The target is an MFS transporter from Actinomycetes, possibly just one domain of it: MHWPAPVMVLDPSASTGPVLVTVEYRVPADHADAFTDAMEAVGRSRLRTGALRWDLFRDGSQPDTYLEVFAVAPWEEHERQHSGRLTGYDRSAEEKARSLLDPGHPFKVSHYLPARRNSG

The starting binder is a nanobody: EVQLVESGGGLVQTGDSLRLSCAASGSGFPILLAAWFRQAPGKQRELVARVSAIAPTKYADFAKVRFTISRDTAKQTVYLQMSSLRPEDTAVYYCAVIDIVGSYWGQGTQVTVSS

Residues are numbered sequentially along each chain, without an antibody numbering scheme. All structures and binding changes here are computed, and none is confirmed by measurement.

The site centres on a target helix bearing R91 to L100 and the following loop, L101 to F107, with P28, D30 and H31 alongside. The binder's CDR1 and CDR3 reach both helix and loop, CDR2 spans the helix end and the H31 patch, and framework residues meet the loop. Each candidate is made from the current lead and compared with it.

## Candidate 1

With A to N at position 55 introduced, predicted affinity falls sharply. This CDR2 alanine rests against target H31, whereas the variant has no reliable placement on the target. A polar amide may suit that spot poorly. The starting design remains the lead.

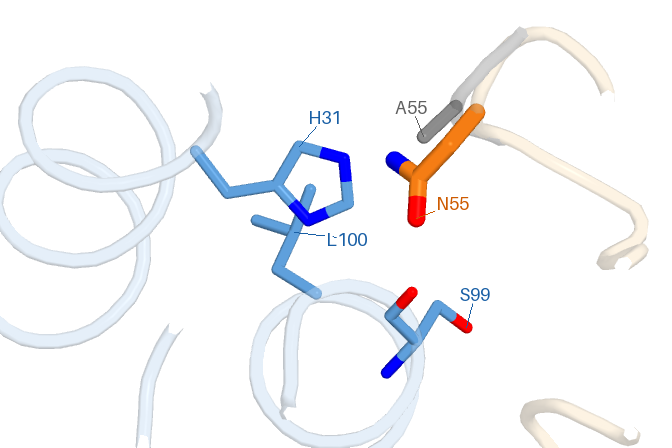
A to N at position 55, overlaid on the earlier pose near target H31, S99 and L100, with the old side chain gray, the new one orange and target residues blue. In every panel, a dashed line is a polar contact in that particular model; the discussion ignores those that don't recur across predictions.

## Candidate 2

L to Y at position 32, R to L at 50, I to V at 54 and D to G at 99 may together render the binder far less potent at binding. No dependable complex emerges. Leucine cannot reproduce binder R50's salt bridge to target D30 or its hydrogen bond to H31, but the other substitutions could also contribute. None is kept.

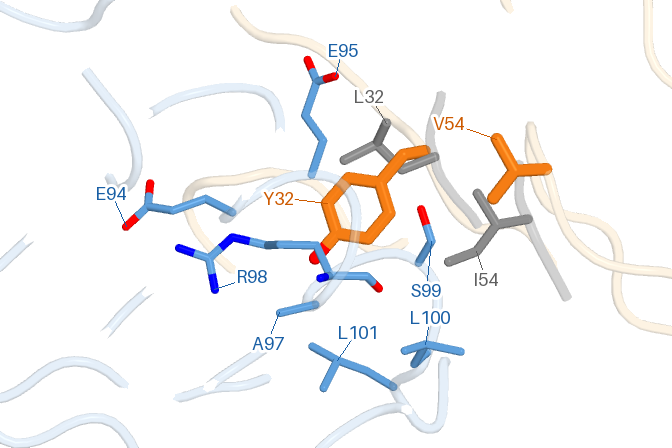
L to Y at 32 and I to V at 54, overlaid on the earlier pose near target E95, R98 and S99.

## Candidate 3

I to Y at position 54 is expected to improve binding. In CDR2, isoleucine touches target K96, S99 and L100; tyrosine keeps K96 and S99 and trades L100 for E95. Its broad ring and polar tip plausibly suit this charged helix face. Binder L32 also gains target S99, while binder F29 loses target R91. This becomes the current lead.

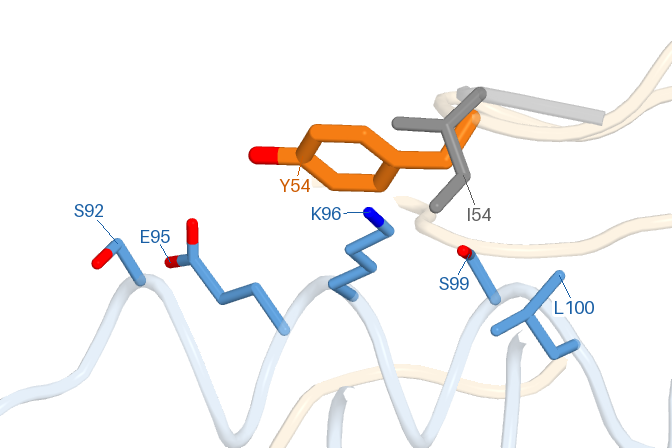
I to Y at 54, with target E95, K96, S99 and L100.

## Candidate 4

Substituting D to N at position 99 and I to L at 100 enhances predicted affinity. Both lie in CDR3. Leucine retains contact with target E94 and E95 and the backbone hydrogen bond to R98, and also reaches M1 and R91. Position 99 only grazes target R98 and F107, before and after. Leucine's wider reach may explain the gain, although neither substitution is isolated. Both carry forward.

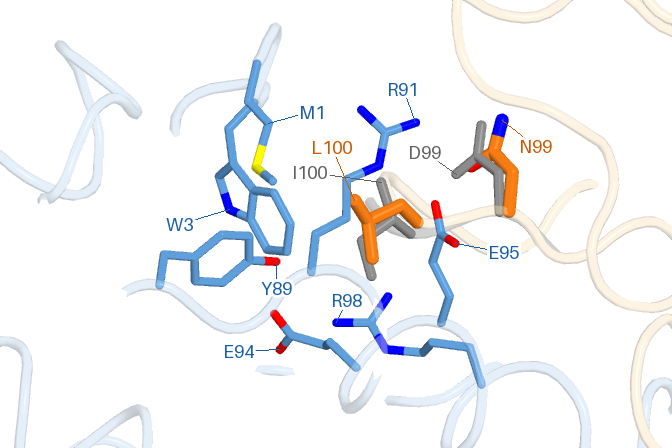
I to L at 100 and D to N at 99, with target M1, R91, E94, E95 and R98.

## Candidate 5

With F to Y at position 29, the modelled complex seems just as tightly bound. The CDR1 ring stays against target R91 but leaves H2, while binder A96 gains contact with target P103. The added hydroxyl brings no evident benefit, and the lead stands.

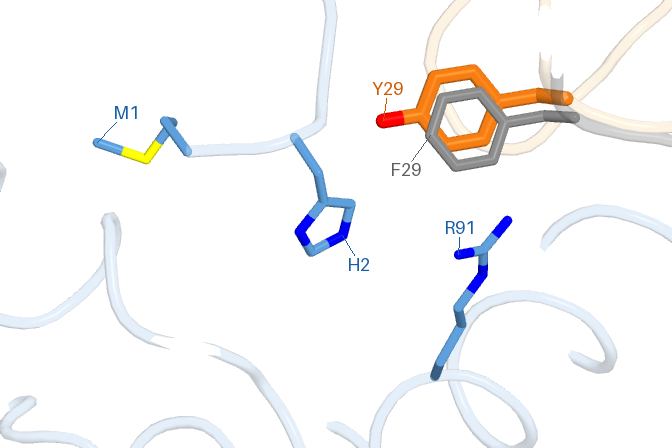
F to Y at 29, with target M1, H2 and R91.

## Candidate 6

With L to G at position 33, R to K at 50, Y to F at 54 and N to Q at 99, predicted affinity drops steeply. The binder's position becomes uncertain. Glycine removes the CDR1 side chain covering target S99, L101 and P103, a plausible cost, though it cannot be separated from the other changes. The set is discarded.

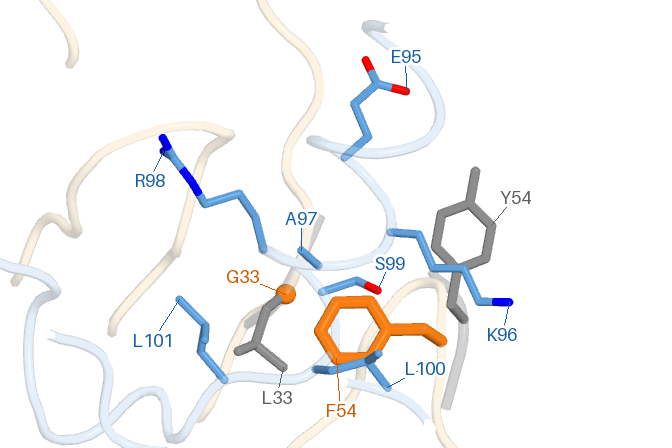
Y to F at 54 and L to G at 33, overlaid on the earlier pose near target K96, S99 and L101.

## Candidate 7

P to D at position 30 and L to R at 100 are predicted to render the binder less potent at binding. Arginine forms a salt bridge with target E94 and keeps the backbone bond to R98, but gives up leucine's contacts with M1 and E95 and brings positive charge near R91. Repulsion may offset the new pairing. In CDR1, aspartate loses proline's faint touch on target R91 and E95. The lead is unchanged.

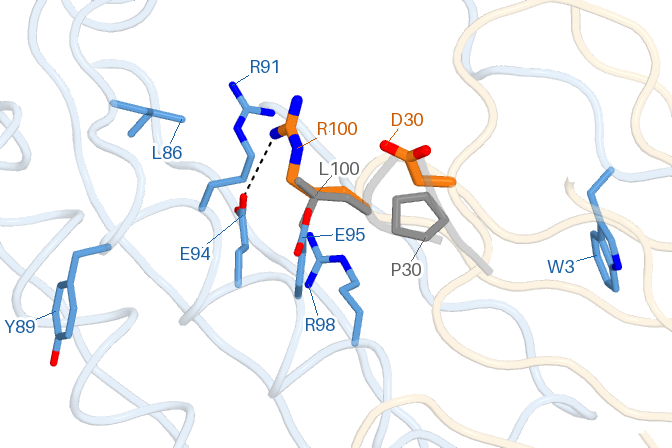
L to R at 100 and P to D at 30, with target R91, E94, E95 and R98.

## Candidate 8

R to E at position 50, A to Y at 53, G to W at 102 and S to M at 103 are expected to weaken binding greatly. There is no trustworthy pose to inspect. Glutamate would put negative charge near target D30, methionine lacks serine's hydroxyl for bonding to the backbone of target F107, and large rings replace tiny residues. Any of these might matter, and all are dropped.

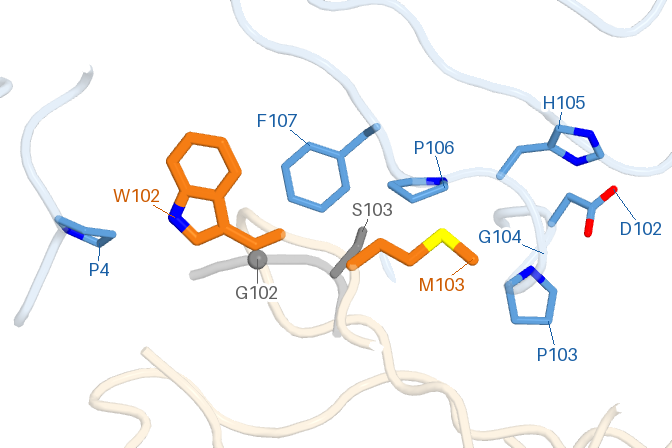
S to M at 103 and G to W at 102, overlaid on the earlier pose near target P4, P106 and F107.

## Candidate 9

The L to S substitution at position 32 is neutral for predicted affinity. Serine in CDR1 still meets target R98 and S99 but falls short of E95, suggesting that a large hydrophobic side chain is dispensable here. The lead keeps its leucine.

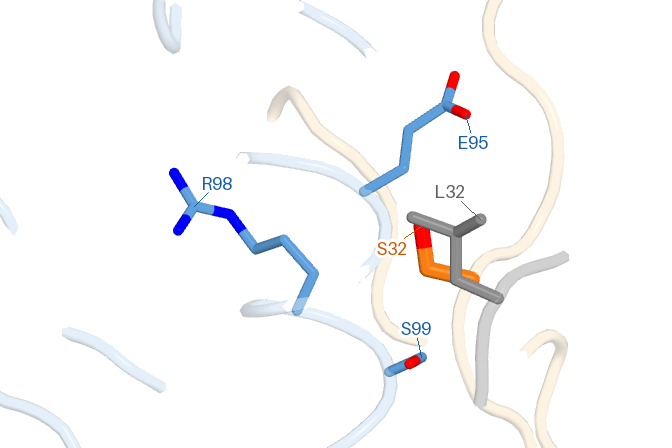
L to S at 32, with target E95, R98 and S99.

## Candidate 10

With Y to F at position 54 and L to I at 100, the modelled complex seems more loosely bound. Phenylalanine preserves the contacts with target K96 and S99. Isoleucine loses target M1 and R91, and binder F29 loses target H2. This fits a preference for leucine's shape, although the missing hydroxyl at 54 may count too. Neither is adopted.

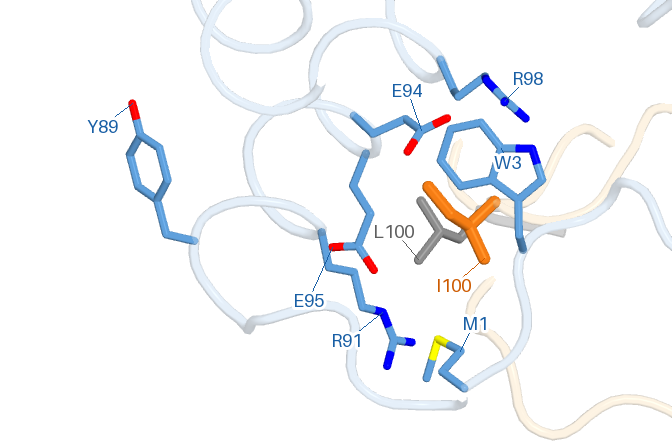
L to I at 100, with target M1, R91, E94 and E95.

## Candidate 11

With F to P at position 29, I to Y at 98, N to G at 99 and L to R at 100 introduced, computed affinity falls a long way. No convincing docking remains. Proline removes the ring beside target R91, and tyrosine may crowd the spot isoleucine fills against target L101 and F107. The individual effects are unresolved, and the lead stays.

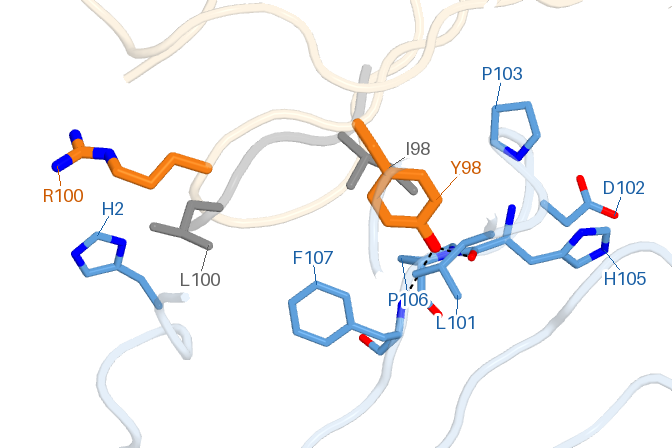
I to Y at 98 and L to R at 100, with target L101, P103 and F107.

## Candidate 12

R to L at position 50 may render the binder much less potent at binding, according to the prediction. This substitution alone leaves the pose unresolved. In the current lead, arginine contacts only target P103, which hardly explains so large a loss. Its pairing with target D30 and H31 in the starting design suggests a polar role that leucine cannot fill. Arginine stays.

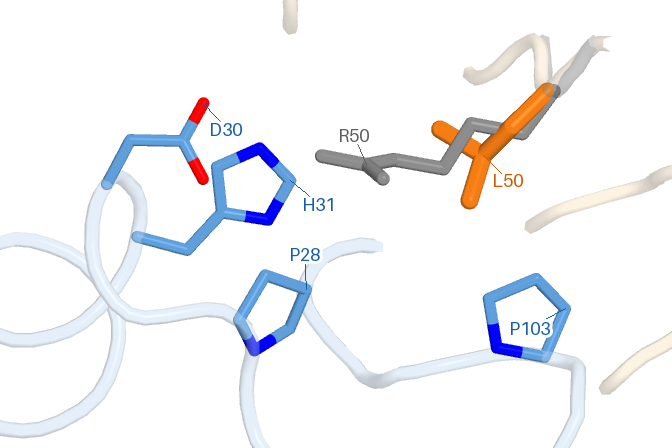
R to L at 50, overlaid on the earlier pose near target P28, D30, H31 and P103.

## Candidate 13

F to M at position 29 and G to D at 102 are expected to weaken binding. Methionine merely brushes target R91, where phenylalanine lies against both R91 and H2. In CDR3, aspartate reaches target P4, and binder N99 gains a backbone hydrogen bond to target R98. Losing the ring may outweigh these additions, or the new charge may itself be unfavorable. Both are set aside.

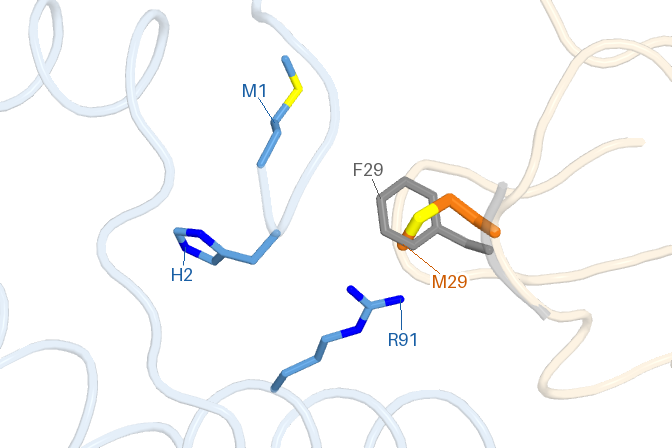
F to M at 29, with target M1, H2 and R91.

## Candidate 14

Substituting F to Y at position 29, L to S at 32, L to I at 33 and A to V at 55 enhances predicted affinity. Y29 and S32 make the same contacts as when tried singly. I33 keeps target S99 and P103 but releases L101, and V55 offers target H31 a larger nonpolar surface. Binder A96 and I98 gain contact with target P103 as binder R50 loses it.

Since the first two substitutions are neutral alone, the gain may come from I33, V55 or the combination. All four enter the current lead.

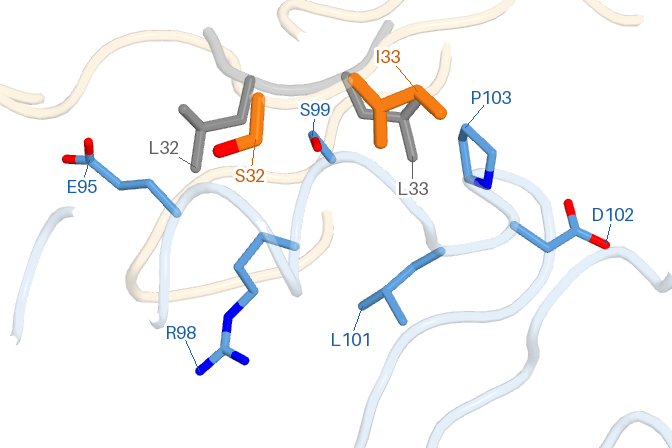
L to I at 33 and L to S at 32, with target R98, S99, L101 and P103.

## Candidate 15

With I to W at position 33, the modelled complex seems far more loosely bound. Isoleucine fits against target S99 and P103, while the tryptophan variant finds no credible pose. The indole is probably too bulky for a space that accepts leucine or isoleucine, and it is not kept.

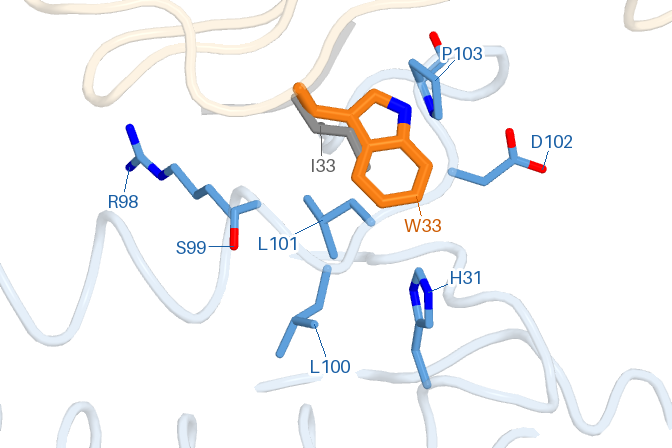
I to W at 33, overlaid on the earlier pose near target S99, L101 and P103.

## Candidate 16

With Y to N at position 54 introduced, predicted affinity holds steady. Asparagine loses target K96 but stays against S99 and forms a hydrogen bond to it. That bond may compensate for the smaller surface, so a ring does not appear essential. The lead retains tyrosine.

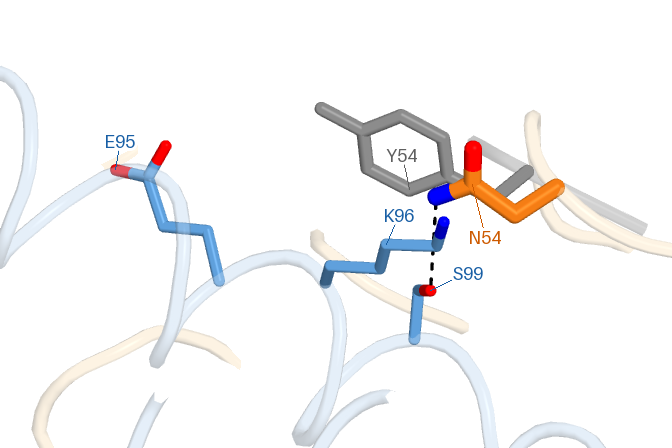
Y to N at 54, with target E95, K96 and S99.

## Candidate 17

R to I at position 50, I to F at 98, N to E at 99 and L to W at 100 are predicted to render the binder far less potent at binding. The complex is no longer well defined. In this lead, binder R50 pairs with target D30 and H31, which isoleucine cannot do. The larger CDR3 rings may also crowd the target's helix and loop. The lead is unchanged.

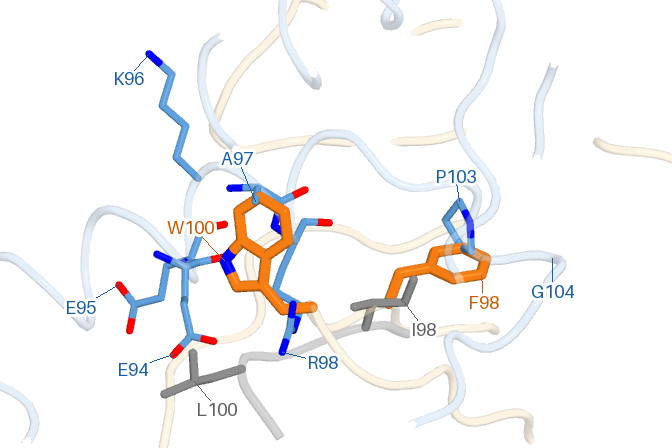
L to W at 100 and I to F at 98, overlaid on the earlier pose near target E94, E95, R98 and P103.

## Candidate 18

A to L at position 34, A to Q at 96, N to Y at 99 and V to M at 101 are expected to weaken binding severely. No settled pose is found. Every substitution adds bulk, including at binder A96, which sits against target P103, while the other three original residues scarcely meet the target. Crowding is plausible but cannot be pinned to one position. None is retained.

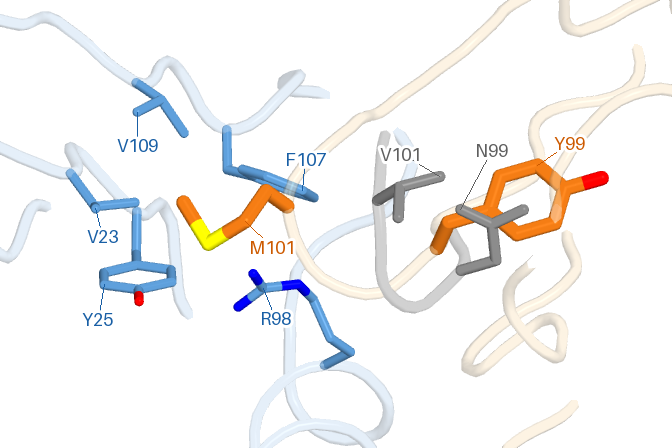
V to M at 101 and N to Y at 99, overlaid on the earlier pose near target R98 and F107.

## The final design

The best design overall is candidate 14: EVQLVESGGGLVQTGDSLRLSCAASGSGYPISIAAWFRQAPGKQRELVARVSAYVPTKYADFAKVRFTISRDTAKQTVYLQMSSLRPEDTAVYYCAVINLVGSYWGQGTQVTVSS

It carries Y29, S32, I33, Y54, V55, N99 and L100. It is predicted to bind far better than the starting design, with moderate confidence in the modelled interface.

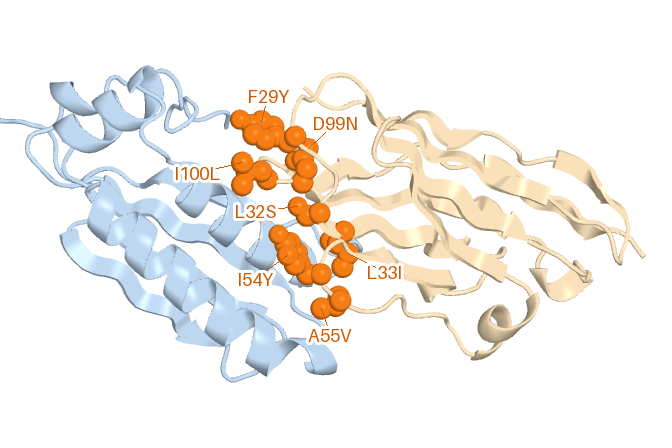
The whole final complex, with the target pale blue, the binder pale orange and side chains that differ from the start as orange spheres.

## What this target wants

Around the target's L101 to F107 loop, the predictions favor compact nonpolar side chains: binder I33, A35, A96 and I98 surround target P103. Framework F37 and W105 meet target G104, and binder R45 and S103 hydrogen-bond to the loop backbone, although these contacts are not tested individually.

Beside target D30 and H31, the predictions favor arginine at binder position 50 and a small nonpolar residue at 55. Along the helix, they favor leucine at binder position 100, tyrosine or asparagine at 54 against target S99, and an aromatic ring at 29 beside target R91. Binder position 32 accepts leucine or serine.

The clearest substitutions to avoid are leucine at 50, tryptophan at 33 and asparagine at 55, each predicted to be very costly alone. Combined substitutions also caution, less firmly, against any other replacement of binder R50, positive charge near target R91 and added bulk in CDR3.